The binder covers a patch of a bacterial bleomycin resistance protein made up of exposed β-strands, the loops beside them and a short helical stretch. Charged and polar side chains mix with nonpolar ones across this surface, and one loop presents a proline next to a tryptophan. The binder is a 72-residue helical miniprotein that meets the patch with its first helix, its third helix and its C-terminal tail.

Target sequence: MTMDKSPALKNINPMIPAGSDMEKAITFYEQQLGFTTIHQEGDPLSMAIVQRDGATIFLLHNNDQQLAEWTTFRVLVDGVEQLYTEFLAKGGQMIHPNGKLETKPWGMKEFAVIDPAGVCITFYEPAN

Starting binder sequence: MSAEEEVKEMKDEFEEESKDPEIKAEARLAAERALRIIRKNKPGSRATREVLRALKELMQILWNISLIRQSR

All structures and binding effects here are computed and would need experiments to confirm them. Each step mutates the parent sequence, meaning the best design so far, and is compared with it.

## Step 1: Glu13Ile

On the matter of Glu13Ile, predicted binding is essentially unaffected. In the binder's first helix, Glu13 forms a salt bridge with target Lys104 and rests against Pro105 and Trp106, but also lies near the like-charged Glu102. Isoleucine keeps only the Pro105 contact, and binder Met10 loses touch with Trp106. Relief from charge repulsion may offset these losses. The parent sequence is unchanged.

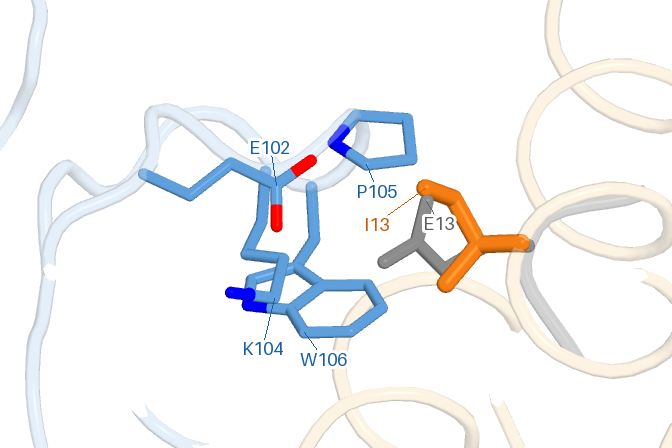
Glu13Ile, with the old side chain in gray, the new one in orange and target residues Glu102, Lys104, Pro105 and Trp106 in blue. Only one of the repeated predictions is pictured each time, with dashes for its possible hydrogen bonds; some don't hold up in repeat predictions, and the text doesn't count them.

## Step 2: Met59Phe and Arg69Leu

The variant with Met59Phe and Arg69Leu is predicted to be a worse binder than the parent sequence. Both mutations lie in the third helix. Phe59 meets target Trp106 as methionine does, and Leu69 lies against target Trp70, which arginine only grazes. In the first helix, however, Glu9 loses target Pro105, while Met10 and Phe14 lose Trp106. A rigid ring at 59 may disturb that cluster, though neither mutation is tested alone. Both are dropped.

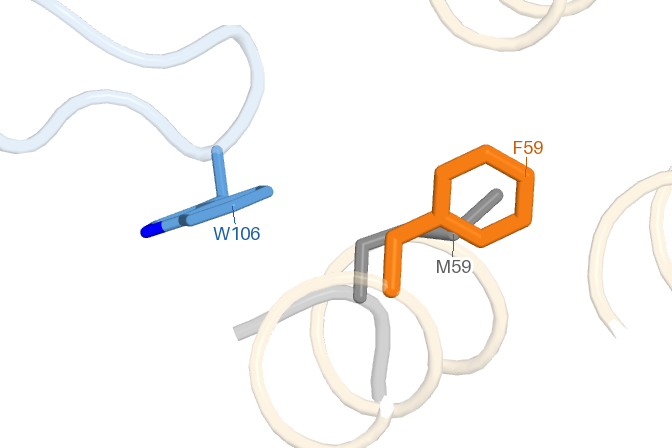
Met59Phe beside target Trp106.

## Step 3: Asn64Ser

The computed verdict on Asn64Ser is that it stabilizes binding. Asn64, in the third helix, hydrogen-bonds to Arg74 and Thr122 on the target's strands. The shorter serine hardly reaches either, while binder Gln60 gains a contact with target Met108. Asparagine may be a tight fit here despite its hydrogen bonds, with a smaller residue letting the helix settle more comfortably. Ser64 joins the parent sequence.

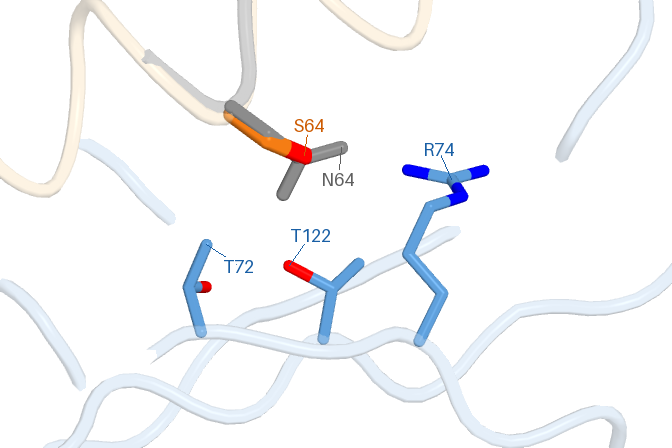
Asn64Ser with target Thr72, Arg74 and Thr122.

## Step 4: Glu9Pro and Met10Ala

With Glu9Pro and Met10Ala, the binder is predicted to hold the target far less tightly. In the parent sequence, both first-helix residues touch target Pro105, and Met10 also touches Trp106. The variant cannot be placed reliably on the target, so its contacts are unknown. Proline tends to disrupt helices and alanine removes most of a nonpolar side chain, so either could be responsible. Neither is kept.

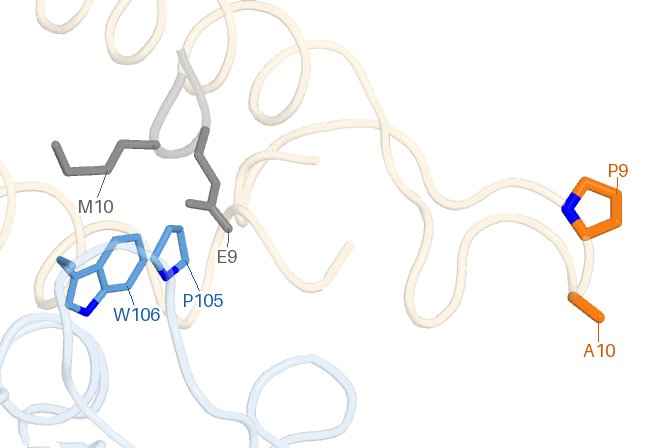
Glu9Pro and Met10Ala laid onto the parent's pose, near target Pro105 and Trp106.

## Step 5: Lys56Asn

The Lys56Asn variant's engagement with the target is expected to fade. Lys56, in the third helix, lies against target Trp106, and asparagine does too, so the contacts alone do not explain the decline. Lysine's long, positively charged side chain may suit an aromatic ring better than a short amide does, and it also favors helices more. Lys56 stays.

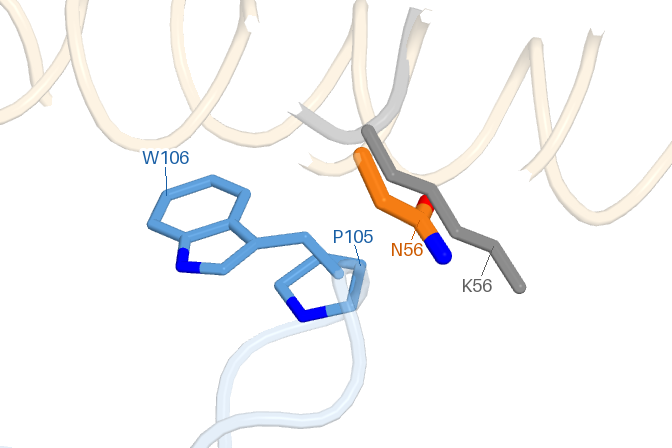
Lys56Asn near target Pro105 and Trp106.

## Step 6: Ile68Ala

On the matter of Ile68Ala, predicted binding improves. Near the end of the third helix, Ile68 touches target Trp70, Thr72 and Cys120, whereas alanine touches only Thr72. Further up the helix, though, Ser64 now contacts and hydrogen-bonds to target Arg74, and Gln60 gains a backbone hydrogen bond to that arginine. The branched isoleucine may prop the helix away from the strands. Ala68 is carried forward alongside Ser64.

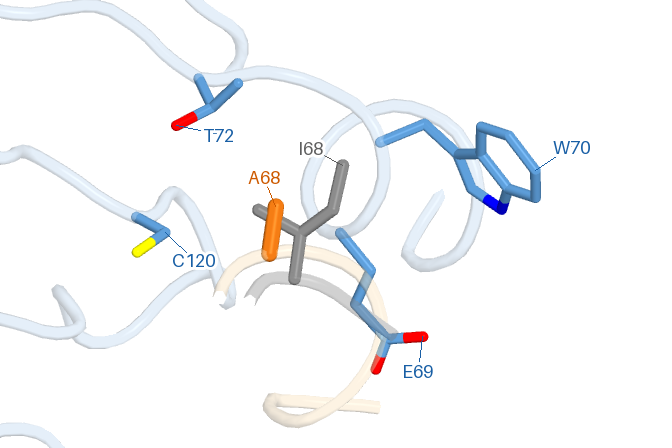
Ile68Ala with target Glu69, Trp70, Thr72 and Cys120.

## Step 7: Glu13Asp

The Glu13Asp variant is modelled as a worse binder than the parent sequence. Aspartate keeps the salt bridge to target Lys104 and the unfavorable proximity to Glu102, but no longer reaches Trp106. Binder Glu17 comes near the same charged pair, and binder Trp63 loses its contact with Lys104. Unlike isoleucine, aspartate seems to give up packing without relieving the repulsion. It is not adopted.

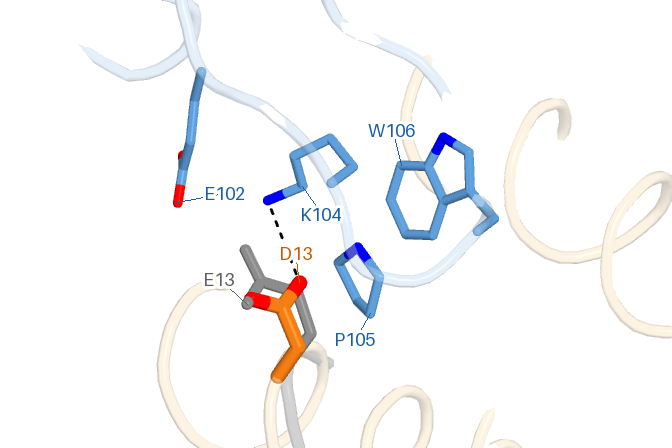
Glu13Asp with target Glu102, Lys104, Pro105 and Trp106.

## Step 8: Ser71Ala

Ser71Ala is computed to be neutral for binding. Ser71 sits in the binder's tail and has no consistent target contact in the current parent sequence. Alanine rests against target Ile114, a reasonable nonpolar pairing, but a methyl group at the edge of the interface apparently adds little. The parent sequence keeps its serine.

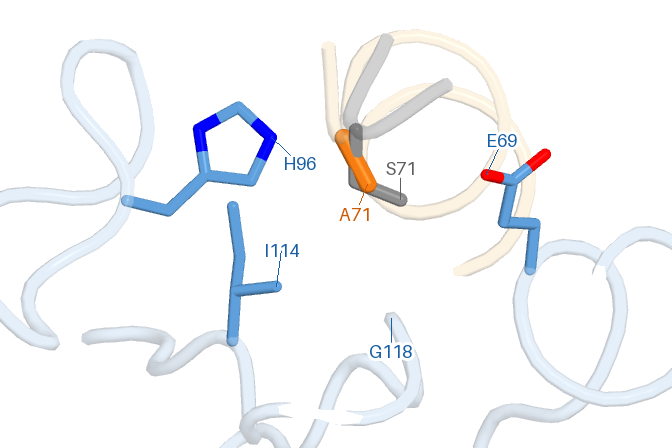
Ser71Ala with target Glu69, His96, Ile114 and Gly118.

## Step 9: Trp63Leu

With Trp63Leu, the modelled binder appears to bind far less tightly. Trp63 projects from the third helix against target Lys104 and Trp106. Leucine reaches the same residues but offers much less surface and no aromatic face, which probably accounts for the loss. Elsewhere, binder Ser64 stops packing against target Arg74, Ala68 touches target Cys120, and Glu17 approaches target Glu102 and Lys104. Trp63 is retained.

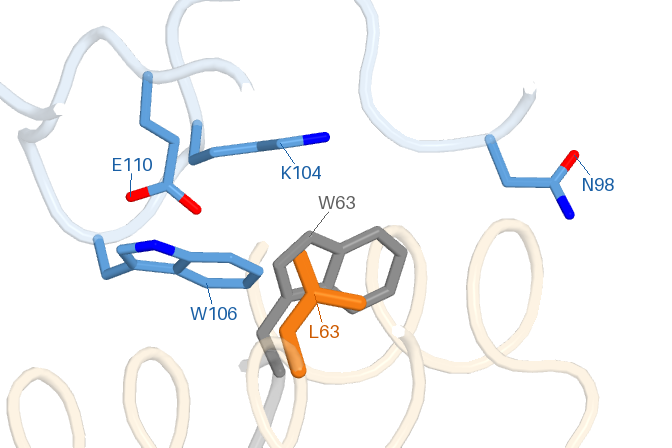
Trp63Leu with target Asn98, Lys104, Trp106 and Glu110.

## Step 10: Gln60Pro

The Gln60Pro variant's predicted engagement with the target remains steady. Gln60, in the third helix, lies against target Arg74, Trp106 and Met108, with both side-chain and backbone hydrogen bonding to Arg74. Proline retains only the backbone bond and the Trp106 contact. This tolerance is surprising within a helix and suggests that the glutamine side chain is dispensable. With no clear gain, Gln60 stays.

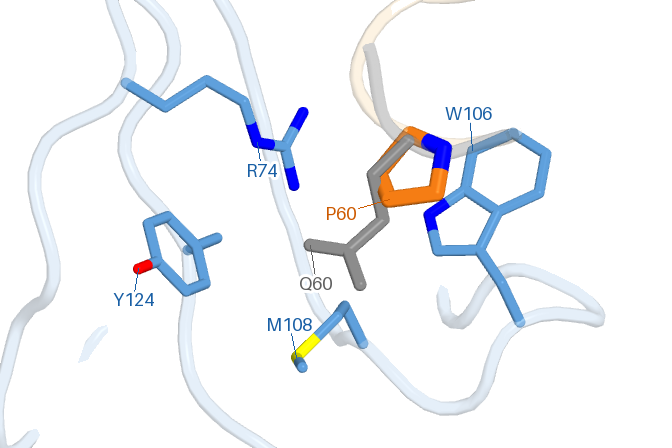
Gln60Pro with target Arg74, Trp106, Met108 and Tyr124.

## Step 11: Leu67Tyr

On the matter of Leu67Tyr, predicted binding suffers badly. Leu67, in the third helix, nestles against the target loop bearing His96, Asn98 and Gly99, and makes a backbone hydrogen bond to His96. Tyrosine preserves all this and extends to target Ala112, but binder Gln70 no longer packs against Asn98. The ring may be too large for a site that leucine already fills. The mutation is discarded.

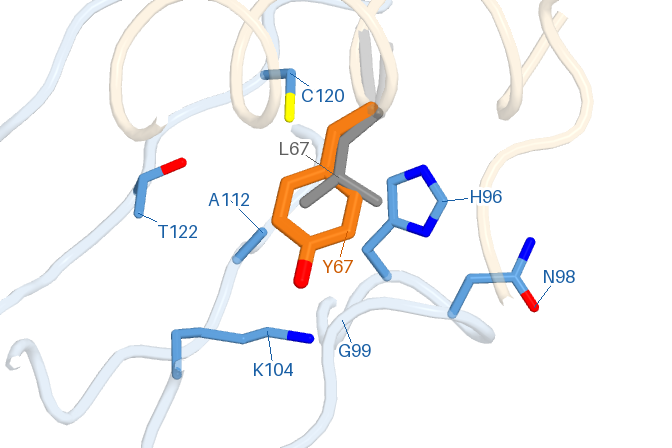
Leu67Tyr with target residues including His96, Asn98, Gly99 and Ala112.

## Step 12: Leu67Tyr and Arg69Val

The variant combining Leu67Tyr and Arg69Val is predicted to be a far worse binder than the parent sequence. Tyr67 extends to target Ala112 and Cys120 but loses the backbone bond to His96. Val69 touches target Trp70, as arginine now does. Binder Ala68 shifts from target Thr72 to Trp70, Gln60 loses its backbone bond to Arg74, and Gln70 leaves His96. Tyrosine alone already causes a large drop, and valine does not rescue it. Neither is kept.

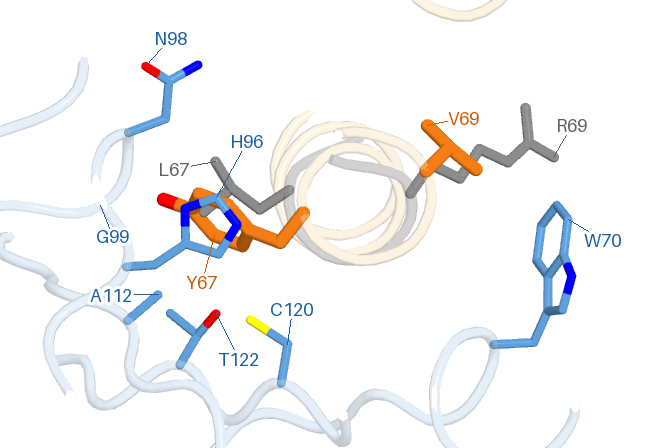
Leu67Tyr and Arg69Val with target residues including Trp70, His96, Ala112 and Cys120.

## Step 13: Met10Tyr and Phe14Met

Together, Met10Tyr and Phe14Met are computed to destabilize binding. These first-helix positions keep their partners: residue 10 touches target Pro105 and Trp106, and residue 14 touches Trp106. Exchanging the places of an aromatic ring and a flexible chain may worsen the fit around the tryptophan, but the contacts reveal no cause, and the mutations' effects cannot be separated. The parent sequence stands.

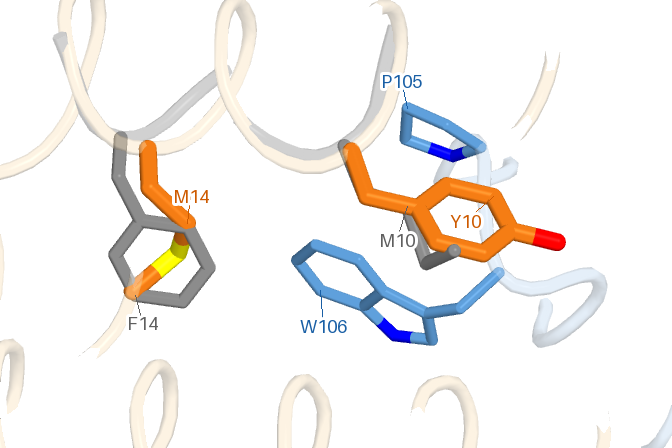
Met10Tyr and Phe14Met with target Pro105 and Trp106.

## Step 14: Gln60Leu

With Gln60Leu, the binder is expected to bind less tightly. Leucine still lies against target Arg74, Trp106 and Met108, but all hydrogen bonding from this position to Arg74 disappears. Binder Ser64 also loses its packing against Arg74 and its hydrogen bond to target Thr122. Since proline is tolerated, the likelier problem is disturbance of the backbone bond and neighboring polar contacts, more than loss of glutamine's amide. Gln60 remains.

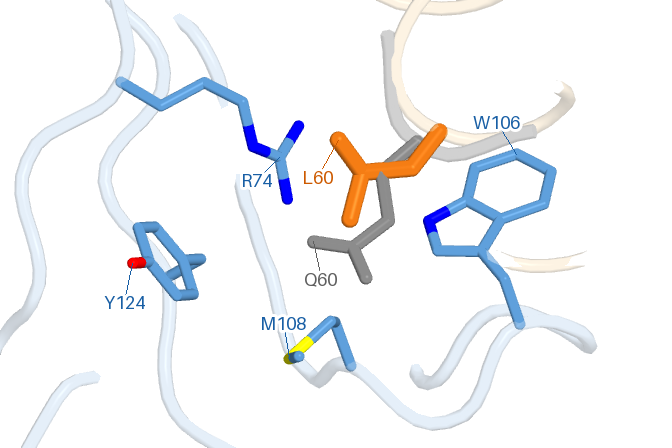
Gln60Leu with target Arg74, Trp106, Met108 and Tyr124.

## Step 15: Glu13Tyr and Gln70Glu

With Glu13Tyr and Gln70Glu, predicted engagement with the target intensifies. Tyr13 hydrogen-bonds to target Glu102 and Lys104 and lies against them as well as Pro105 and Trp106. Its neutral hydroxyl can partner either charge without glutamate's repulsion. In the tail, Glu70 keeps glutamine's contacts with target His96 and Asn98, including the hydrogen bond to Asn98. Binder Glu17 also gains a backbone hydrogen bond with Asn98. The contacts change most at position 13, but neither mutation is tested alone, so the gain belongs to the pair. Both enter the parent sequence.

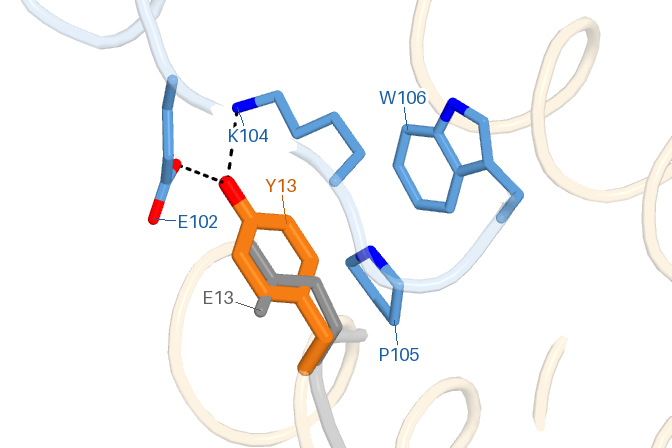
Glu13Tyr with target Glu102, Lys104, Pro105 and Trp106.

## Step 16: Glu17Lys and Arg72Met

On the matter of Glu17Lys and Arg72Met, predicted binding suffers severely. In the parent sequence, first-helix Glu17 has its backbone bond with target Asn98, and the terminal Arg72 rests on target Ile114. The variant yields no trustworthy bound structure. Placing a positive charge near target Lys104 could hurt, as could removing the tail's arginine, but the cause is unresolved. Both mutations are dropped.

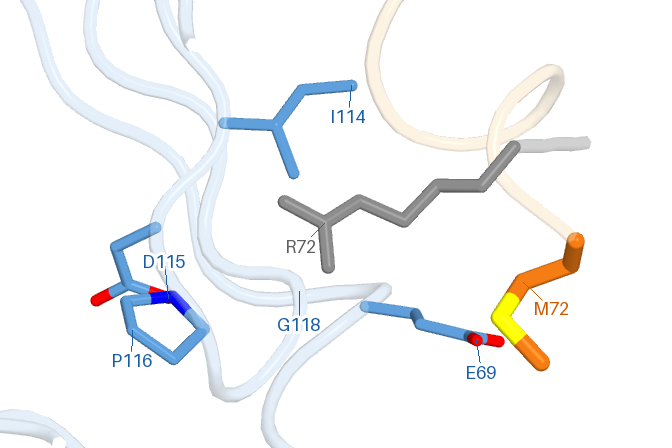
Arg72Met laid onto the parent's pose, near target Glu69, Ile114, Asp115, Pro116 and Gly118.

## Step 17: Leu67Asn

The Leu67Asn variant is predicted to be a much worse binder than the parent sequence. Asparagine holds on to target His96, including the backbone bond, but loses Asn98 and Gly99. In the tail, Ser71 replaces Arg72 against target Ile114. Taken with the tyrosine results, this suggests a site that needs a nonpolar side chain of about leucine's size. Leu67 stays.

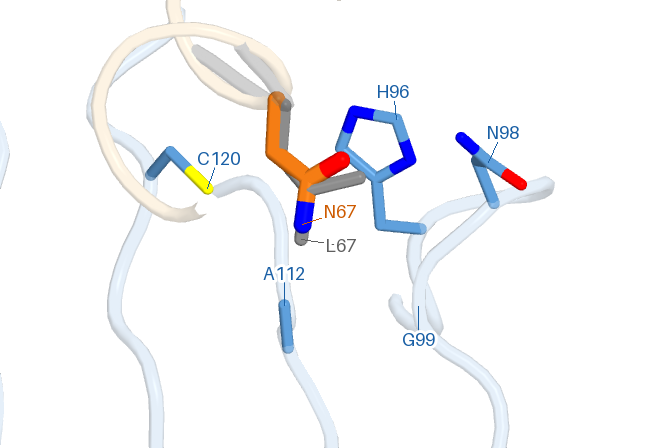
Leu67Asn with target His96, Asn98, Gly99, Ala112 and Cys120.

## Step 18: Met10Ile

The computed verdict on Met10Ile is neutral for binding. Isoleucine covers target Pro105 and Trp106 as methionine does, so another aliphatic side chain of similar size seems to serve equally well at this first-helix position. The parent sequence keeps Met10.

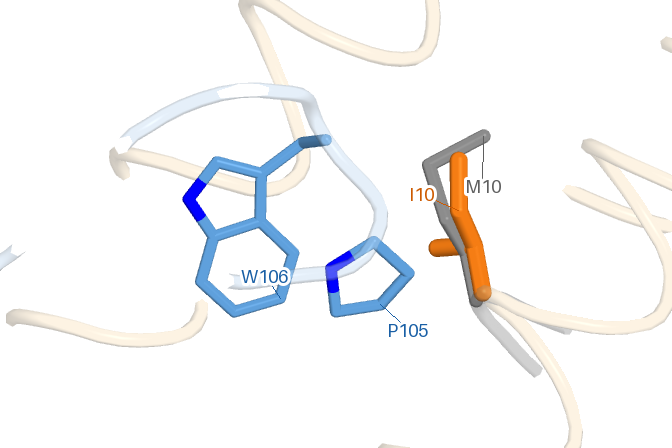
Met10Ile with target Pro105 and Trp106.

## The resulting design

The best design overall comes from step 15 and carries Glu13Tyr, Asn64Ser, Ile68Ala and Gln70Glu. Its interface is modelled with confidence, and it is predicted to bind far better than the starting binder.

Final binder sequence: MSAEEEVKEMKDYFEEESKDPEIKAEARLAAERALRIIRKNKPGSRATREVLRALKELMQILWSISLARESR

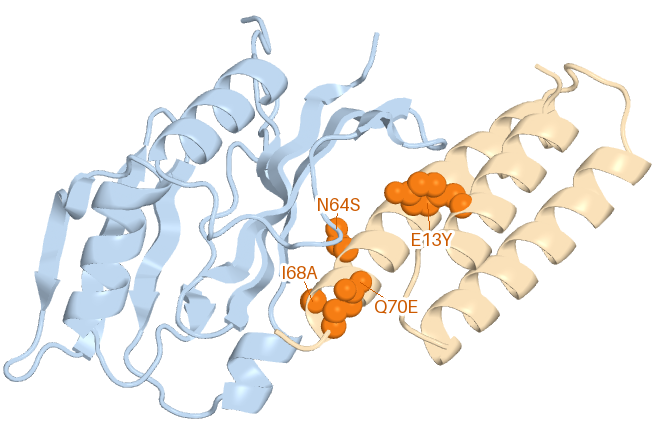
The whole final complex, with the target in pale blue, the binder in pale orange and the side chains that differ from the start as orange spheres.

## What the target wants

The predictions favor surrounding target Trp106 with side chains from the first and third helices. Binder Trp63 appears especially important, supported by Met10, Phe14, Lys56 and Met59. Position 10 accepts isoleucine, while position 56 prefers lysine to asparagine. At the target's His96 loop, the predictions strongly favor binder Leu67 over both a bulky aromatic and a short polar residue.

Against the target's strands, small side chains fare best in the models. Binder Ser64 and Ala68 seem to make room for hydrogen bonding from positions 60 and 64 to target Arg74 and Thr122. Position 60 accepts glutamine or proline, both of which keep the backbone bond. Facing target Glu102 and Lys104, binder Tyr13 is favored in combination with Glu70, which meets target His96 and Asn98.

The predictions argue against aspartate at 13, leucine at 60 or 63, and tyrosine or asparagine at 67. They also disfavor the pairs Glu9Pro with Met10Ala, Glu17Lys with Arg72Met, Met59Phe with Arg69Leu, and Met10Tyr with Phe14Met, although the responsible member of each is unknown. On this surface, they favor side chains sized to their sites over those that simply reach more target residues.